# Side-chain chemistry at a binding site on archease

The site on the protein archease mixes tyrosine rings with charged side chains, small hydroxyl groups and accessible backbone. A binder must cover the nonpolar surfaces while compensating any polar group it takes away from water. Here the starting point is a 63-residue minibinder.

Target sequence: MMPAFETFEHGADVGVRGFGNTLEEAFANGAKAMFSVMVDIERVEAKDTFEIECSSYDLETLFVEWLNRLLTLAGTERVVFSEFRVHIKDYNLKALALGERFDPKRHEPSVEVKGATYSMLKVEKKNHQFMAQCVVDV

Starting binder: MLTPEERERFRELFRTNPLVRRLLGYFPENPSPAEIERELPEKEEKFERFYEERPEVARRILQ

Here is the predicted structure of the unmutated complex.
Amino acid sequence: MMPAFETFEHGADVGVRGFGNTLEEAFANGAKAMFSVMVDIERVEAKDTFEIECSSYDLETLFVEWLNRLLTLAGTERVVFSEFRVHIKDYNLKALALGERFDPKRHEPSVEVKGATYSMLKVEKKNHQFMAQCVVDV
Amino acid sequence: MLTPEERERFRELFRTNPLVRRLLGYFPENPSPAEIERELPEKEEKFERFYEERPEVARRILQ
Repeated sequence: MMPAFETFEHGADVGVRGFGNTLEEAFANGAKAMFSVMVDIERVEAKDTFEIECSSYDLETLFVEWLNRLLTLAGTERVVFSEFRVHIKDYNLKALALGERFDPKRHEPSVEVKGATYSMLKVEKKNHQFMAQCVVDV
Repeated sequence: MLTPEERERFRELFRTNPLVRRLLGYFPENPSPAEIERELPEKEEKFERFYEERPEVARRILQ
């Protein structure tokens, strides 16, 4: 039984990995992994909804763009996200990101993620399960 | 390995295309021309490594 997401050490930075029975689920859980680095994601209510769209040149670069667009949106709106509903067609992504206004007293912030990178970047299907991963700079 | 033409195409894209800038880890949304030029040498080198690792994607970017 695979976890929904996990993190791993990569020098001074952090790797994030999402799993799913669909590509969309793996992308959603990769985003959960990233936000779990920054806050206690279990303390984030999925009460406000934000739309996001992005596209890229293949699935792997799409994953990096997905994470980076989420970081931009979170920063602009001053929110943190804990749930994601993702639709992918070709290299185009549409999603709902769900969360709430950032509350440093309740969300137990940890490190800031500066951006998702191409290091350890992989999107694959293995044993009927999808996985998406990359290193994020902190 | 980038040709001189591909190298110049990348520079044009980095100057004009926010998706290409984000792909190379440059996140400011409205950078000045001077800020872009300051970043270009490092990001061009990073794109060369990206090209070596993912040549098909890199060629798609350069189209």

All structures and binding effects described here are computed predictions, not measurements. Each variant is made from, and compared with, the baseline, meaning the best design so far.

## 1. V57→T

Is the V57→T variant predicted to be a poorer binder than the starting design?

Result: No, a better one, and it becomes the baseline. The binder's valine in helix 4 rests against target D58. Threonine, similar in shape, keeps that contact and adds a hydrogen bond to D58, which probably explains the gain.

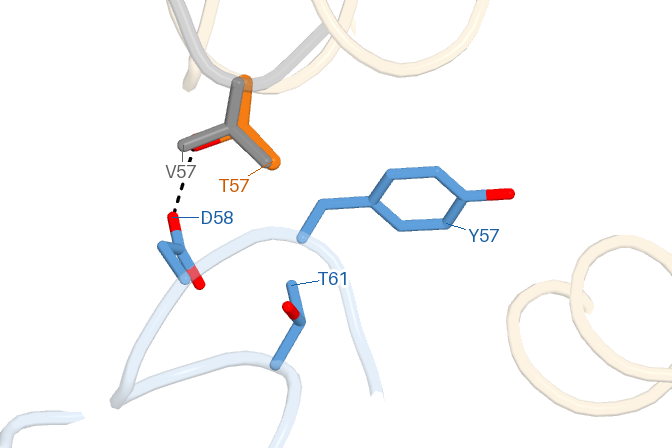
V57→T, with the old side chain gray, the new one orange, and target Y57, D58 and T61 blue. These views use one predicted model apiece and draw its polar contacts as dashes; a bond that most other predictions lack is treated as absent in the text.

## 2. R60→W

Does R60→W improve predicted recognition of the target?

Result: No, recognition worsens greatly. Binder R60, in helix 4, lies against target Y57 and hydrogen-bonds to its backbone. The tryptophan variant cannot be placed reliably; a rigid ring may be unable to reproduce arginine's reach.

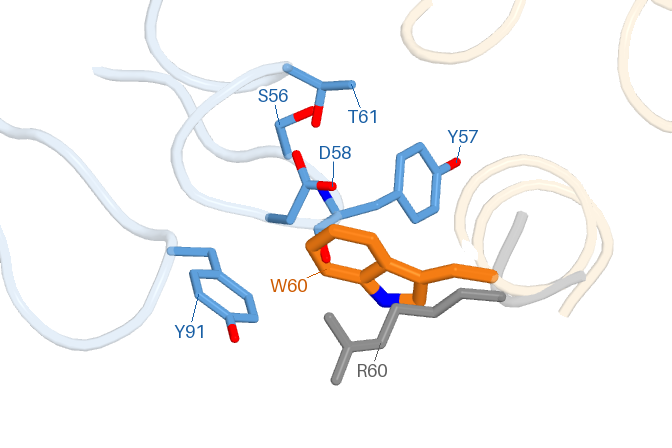
R60→W laid onto the baseline's pose, near target Y57, D58 and Y91.

## 3. R22→Y

Does R22→Y tighten or loosen the modelled complex?

Result: It loosens it sharply. Binder R22, in helix 2, forms a salt bridge with target E65 while touching the like-charged R69. Tyrosine yields no dependable pose, suggesting that the salt bridge outweighs the repulsion.

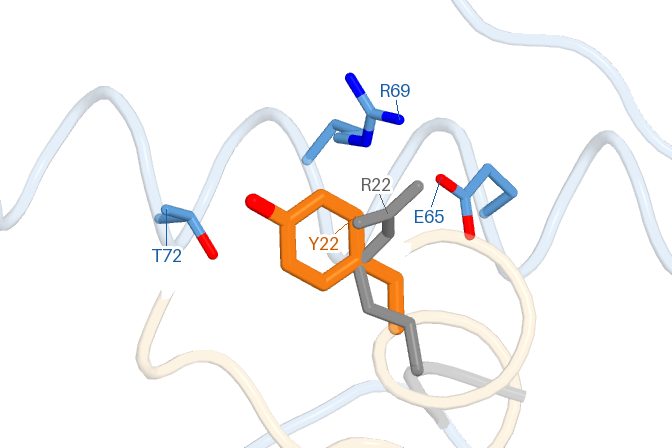
R22→Y beside target E65, R69 and T72.

## 4. I61→T

Should I61→T be considered a downgrade in predicted binding?

Result: Yes, a large one. Binder I61, in helix 4, sits against target Y57. With threonine the binding mode is uncertain, perhaps because a smaller, polar side chain covers the tyrosine poorly.

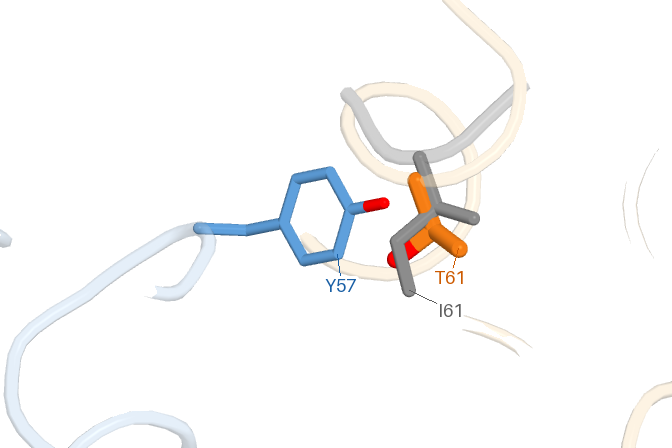
I61→T laid onto the baseline's pose, beside target Y57.

## 5. R54→N

Is computed binding better after R54→N, or not?

Result: It is far worse. From a loop, binder R54 forms a salt bridge with target E60, touches target L121 and hydrogen-bonds to its backbone. The variant has no reliable placement, and short, neutral asparagine probably cannot serve both partners.

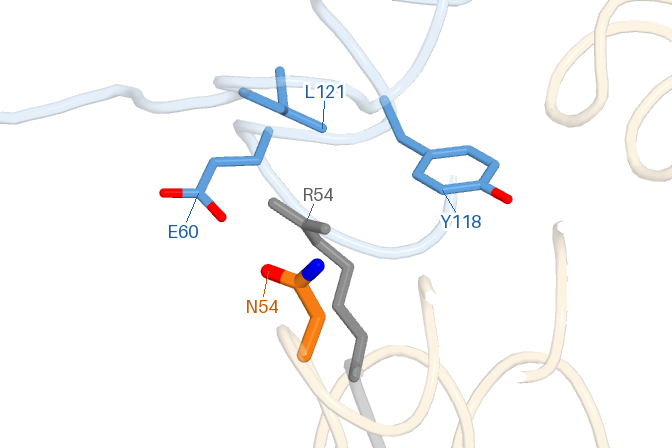
R54→N with target E60, Y118 and L121.

## 6. L19→F

Does L19→F damage the interface?

Result: Yes, binding is expected to suffer badly. Binder L19, in helix 2, touches target Y57 and E65. Phenylalanine keeps both and adds target S56, but binder L23 loses contact with target T61. The bulky ring may disturb how the helix sits.

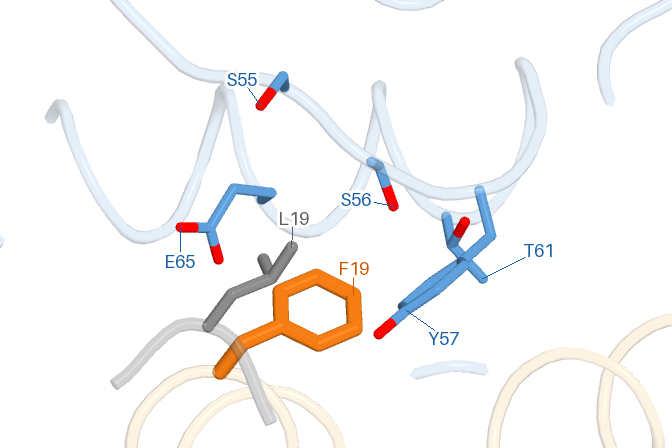
L19→F among target S56, Y57, T61 and E65.

## 7. F50→I

Is the F50→I variant a poorer predicted binder than the baseline?

Result: Yes, far poorer. Binder F50, in helix 3, leans on target Y118. Isoleucine leaves the pose unresolved; its shorter, branched shape may be a poor replacement for a flat ring.

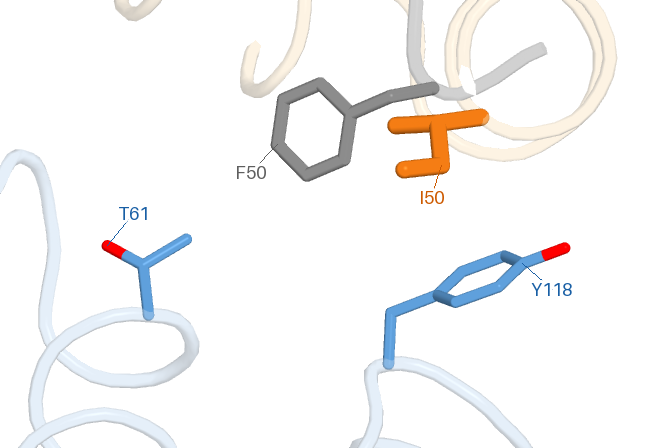
F50→I near target T61 and Y118.

## 8. F50→Y

Does F50→Y confer better recognition in the model?

Result: No, much worse. Tyrosine adds only a hydroxyl to the ring that meets target Y118, yet no trustworthy arrangement emerges. The position may not accommodate the extra length or polarity.

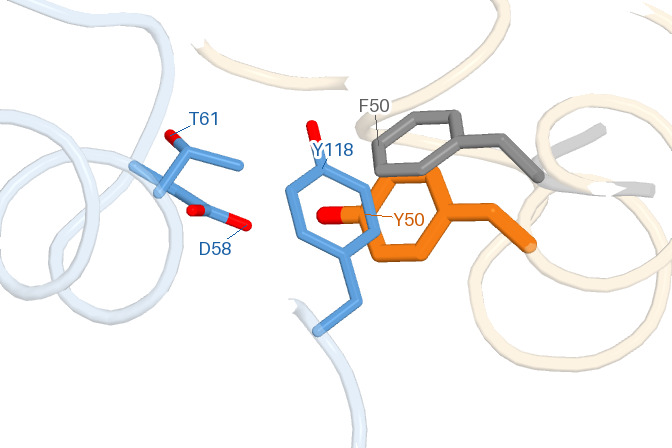
F50→Y with target D58, T61 and Y118.

## 9. T57→N

Is the computed complex tighter or looser with T57→N?

Result: Much looser. Binder T57 both touches and hydrogen-bonds to target D58. Asparagine can also donate hydrogen bonds but gives no clear pose, so the compact, branched shape shared by valine and threonine may matter.

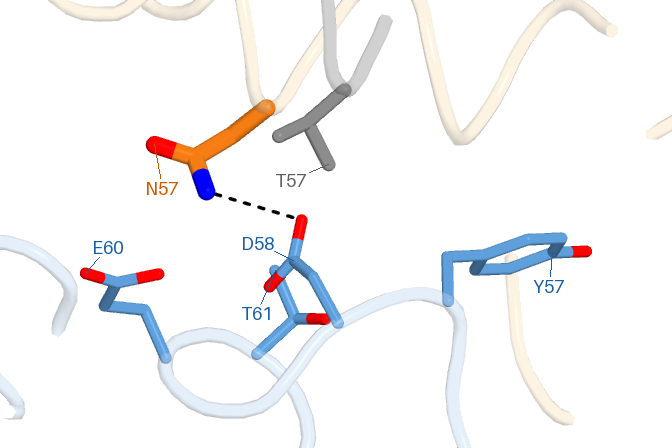
T57→N amid target Y57, D58, E60 and T61.

## 10. F50→W

Is F50→W a predicted downgrade from the baseline?

Result: Yes, a steep one. The baseline's contact with target Y118 gives way to an uncertain binding mode. Tryptophan is aromatic too, but may simply be too large.

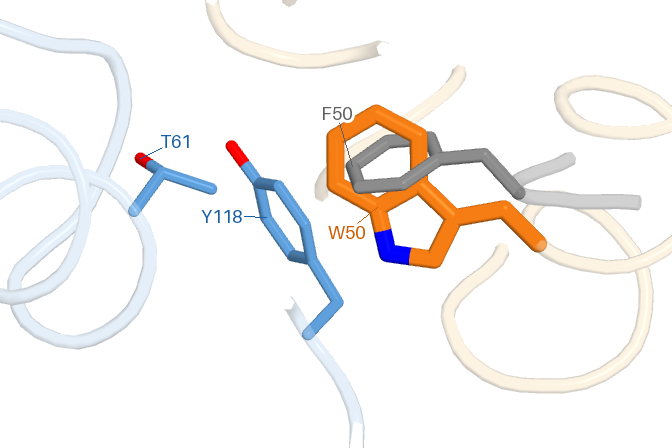
F50→W beside target T61 and Y118.

## 11. R60→V

Is modelled binding better after R60→V?

Result: No, it is much worse. Valine still touches target Y57 but loses arginine's hydrogen bond to that residue's backbone. Nonpolar contact alone appears insufficient here.

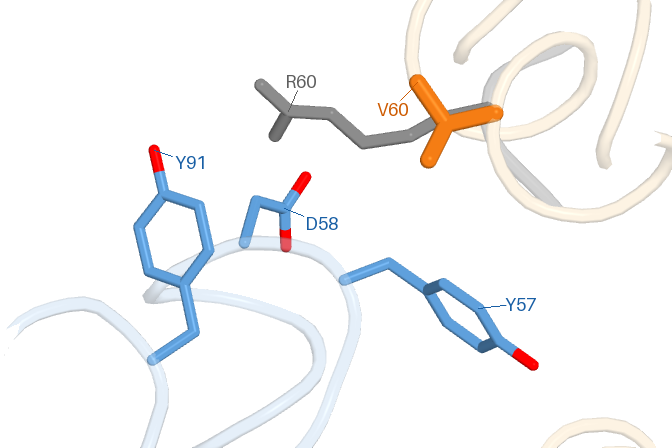
R60→V with target Y57, D58 and Y91.

## 12. V20→F

Does V20→F harm the interface?

Result: Yes, predicted binding suffers severely. Binder V20, in helix 2, only grazes target Y57, and the variant has no convincing pose. That faint contact does not explain the loss, though crowding by the larger ring is possible.

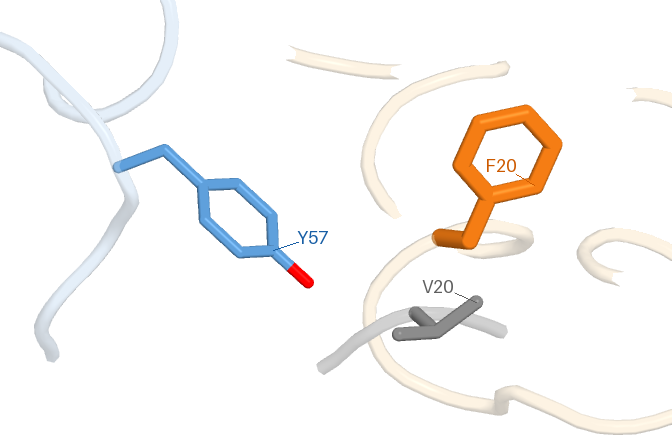
V20→F next to target Y57.

## 13. R60→I

Is the R60→I variant expected to bind more poorly than the baseline?

Result: Yes, far more poorly, and its placement is uncertain. Like valine, isoleucine has no side-chain donor for the backbone of target Y57, which supports the inference that arginine's hydrogen bond matters.

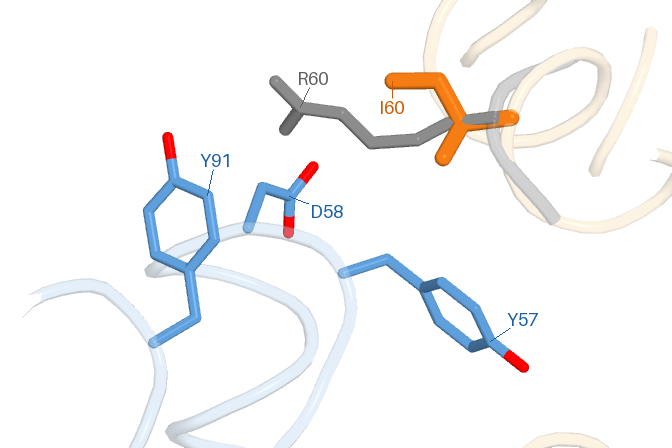
R60→I near target Y57, D58 and Y91.

## 14. R59→E

Does R59→E improve computed recognition?

Result: Yes, and this variant becomes the baseline. Neither side chain at this helix 4 position touches the target consistently, so contacts do not explain the gain. The charge reversal might act through the binder's own stability or longer-range electrostatics.

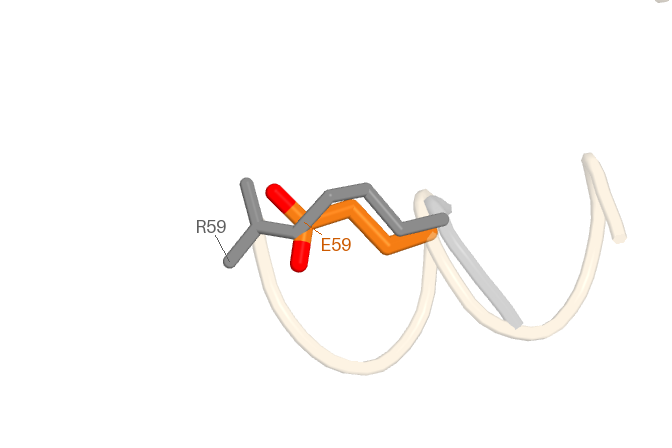
R59→E, with no target residue close enough to draw.

## 15. L19→Q

In the model, does L19→Q tighten or loosen the complex?

Result: It tightens it greatly, and the substitution is carried forward. Leucine touches target Y57 and E65. Glutamine keeps E65, trades Y57 for S56, and hydrogen-bonds to target S56 and the backbone of S55. Its flexible chain and amide plausibly satisfy polar groups that leucine and phenylalanine cannot. Binder F27 also gains contact with target K114 and A116, while binder R22 shifts its packing from target R69 to N68.

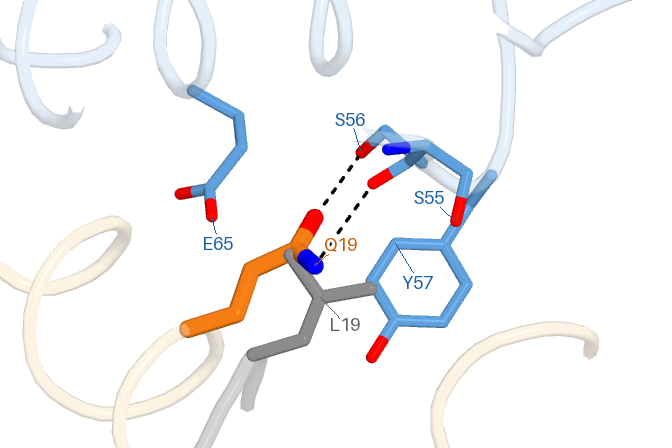
L19→Q among target S55, S56, Y57 and E65.

## 16. F50→Y

On the present baseline, is F50→Y a predicted downgrade?

Result: Yes, again a large one. Tyrosine keeps the contact with target Y118, and binder Q19 picks up target Y57, but binder R54 stops packing against target L121. The hydroxyl may unsettle that neighbouring interaction.

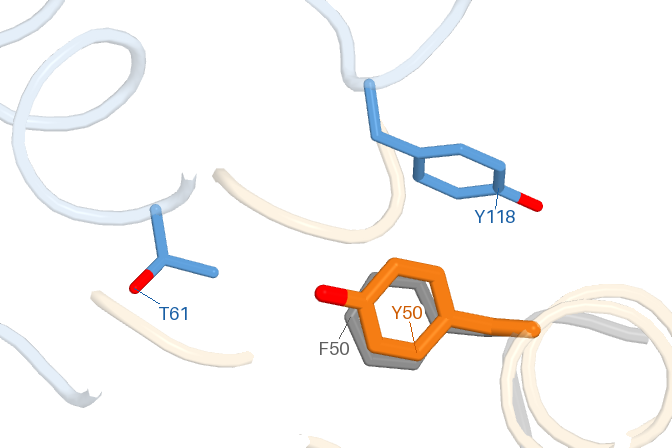
F50→Y near target T61 and Y118.

## 17. E29→H

Is predicted binding better after E29→H, or not?

Result: It is far worse. Binder E29, in a loop, touches and hydrogen-bonds to target T72, whereas histidine makes no lasting contact. Binder Q19 also loses its packing and hydrogen bond with target S56. Binder R22 trades packing on target N68 for a backbone hydrogen bond there and contact with R69, and binder F27 reaches target L71. These gains apparently cannot offset the lost hydrogen bonds.

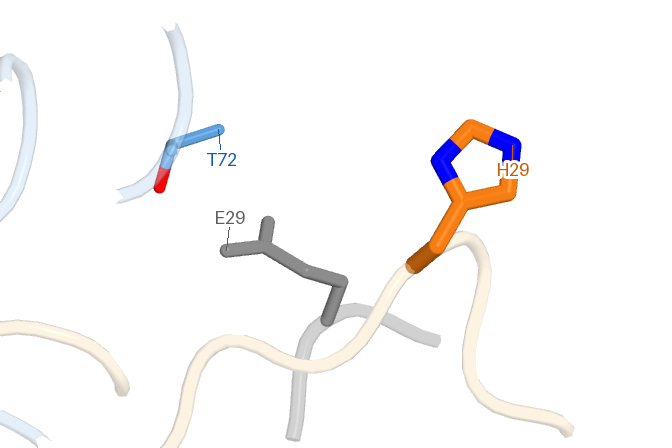
E29→H beside target T72.

## 18. F50→M

Does F50→M damage the modelled interface?

Result: Yes, heavily. Methionine still meets target Y118, binder L23 gains target V64, and binder R22 is no longer close to the charge of target R69. However, binder Q19 and E29 lose packing against target S56 and T72, respectively. A flexible chain may seat the binder less precisely than phenylalanine does.

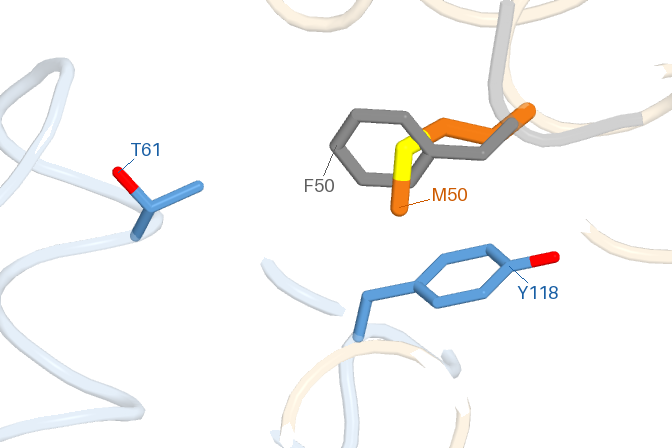
F50→M with target T61 and Y118.

## What this target wants

The best design is L19→Q/V57→T/R59→E, from variant 15. It is predicted to bind far better than the start, and its interface is modelled with confidence.

Final binder: MLTPEERERFRELFRTNPQVRRLLGYFPENPSPAEIERELPEKEEKFERFYEERPETAERILQ

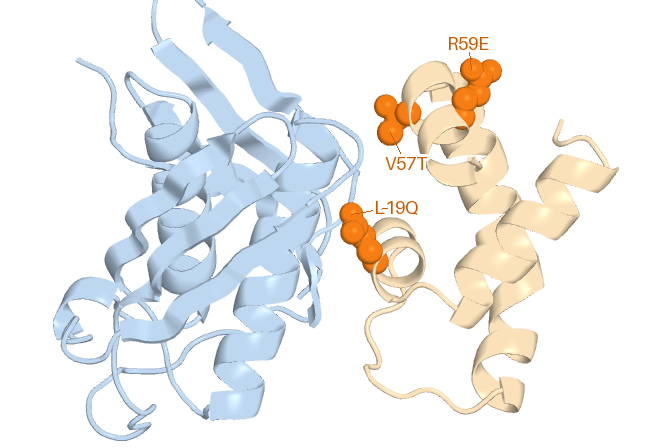
The whole final complex, with the target pale blue, the binder pale orange and the substituted side chains as orange spheres.

The predictions favor polar side chains matched in reach to their partners: binder Q19 for target S55 and S56, binder T57 for target D58, and binder E29 for target T72. They also favor arginine at binder positions 22 and 54, pairing with target E65 and E60, and at 60, reaching the backbone of target Y57. Away from the interface, glutamate is preferred to arginine at binder position 59, for unclear reasons.

For nonpolar contact, the predictions favor binder I61 against target Y57 and binder F50 against target Y118. Binder L23, F27 and K46 also contact the target, but their alternatives are untested.

The substitutions to avoid, by these predictions, are bulky rings at binder positions 19 and 20, uncharged replacements for the interface arginines, histidine at 29, asparagine at 57 and threonine at 61. At position 50, every replacement tried for phenylalanine fares far worse, even the closely related tyrosine.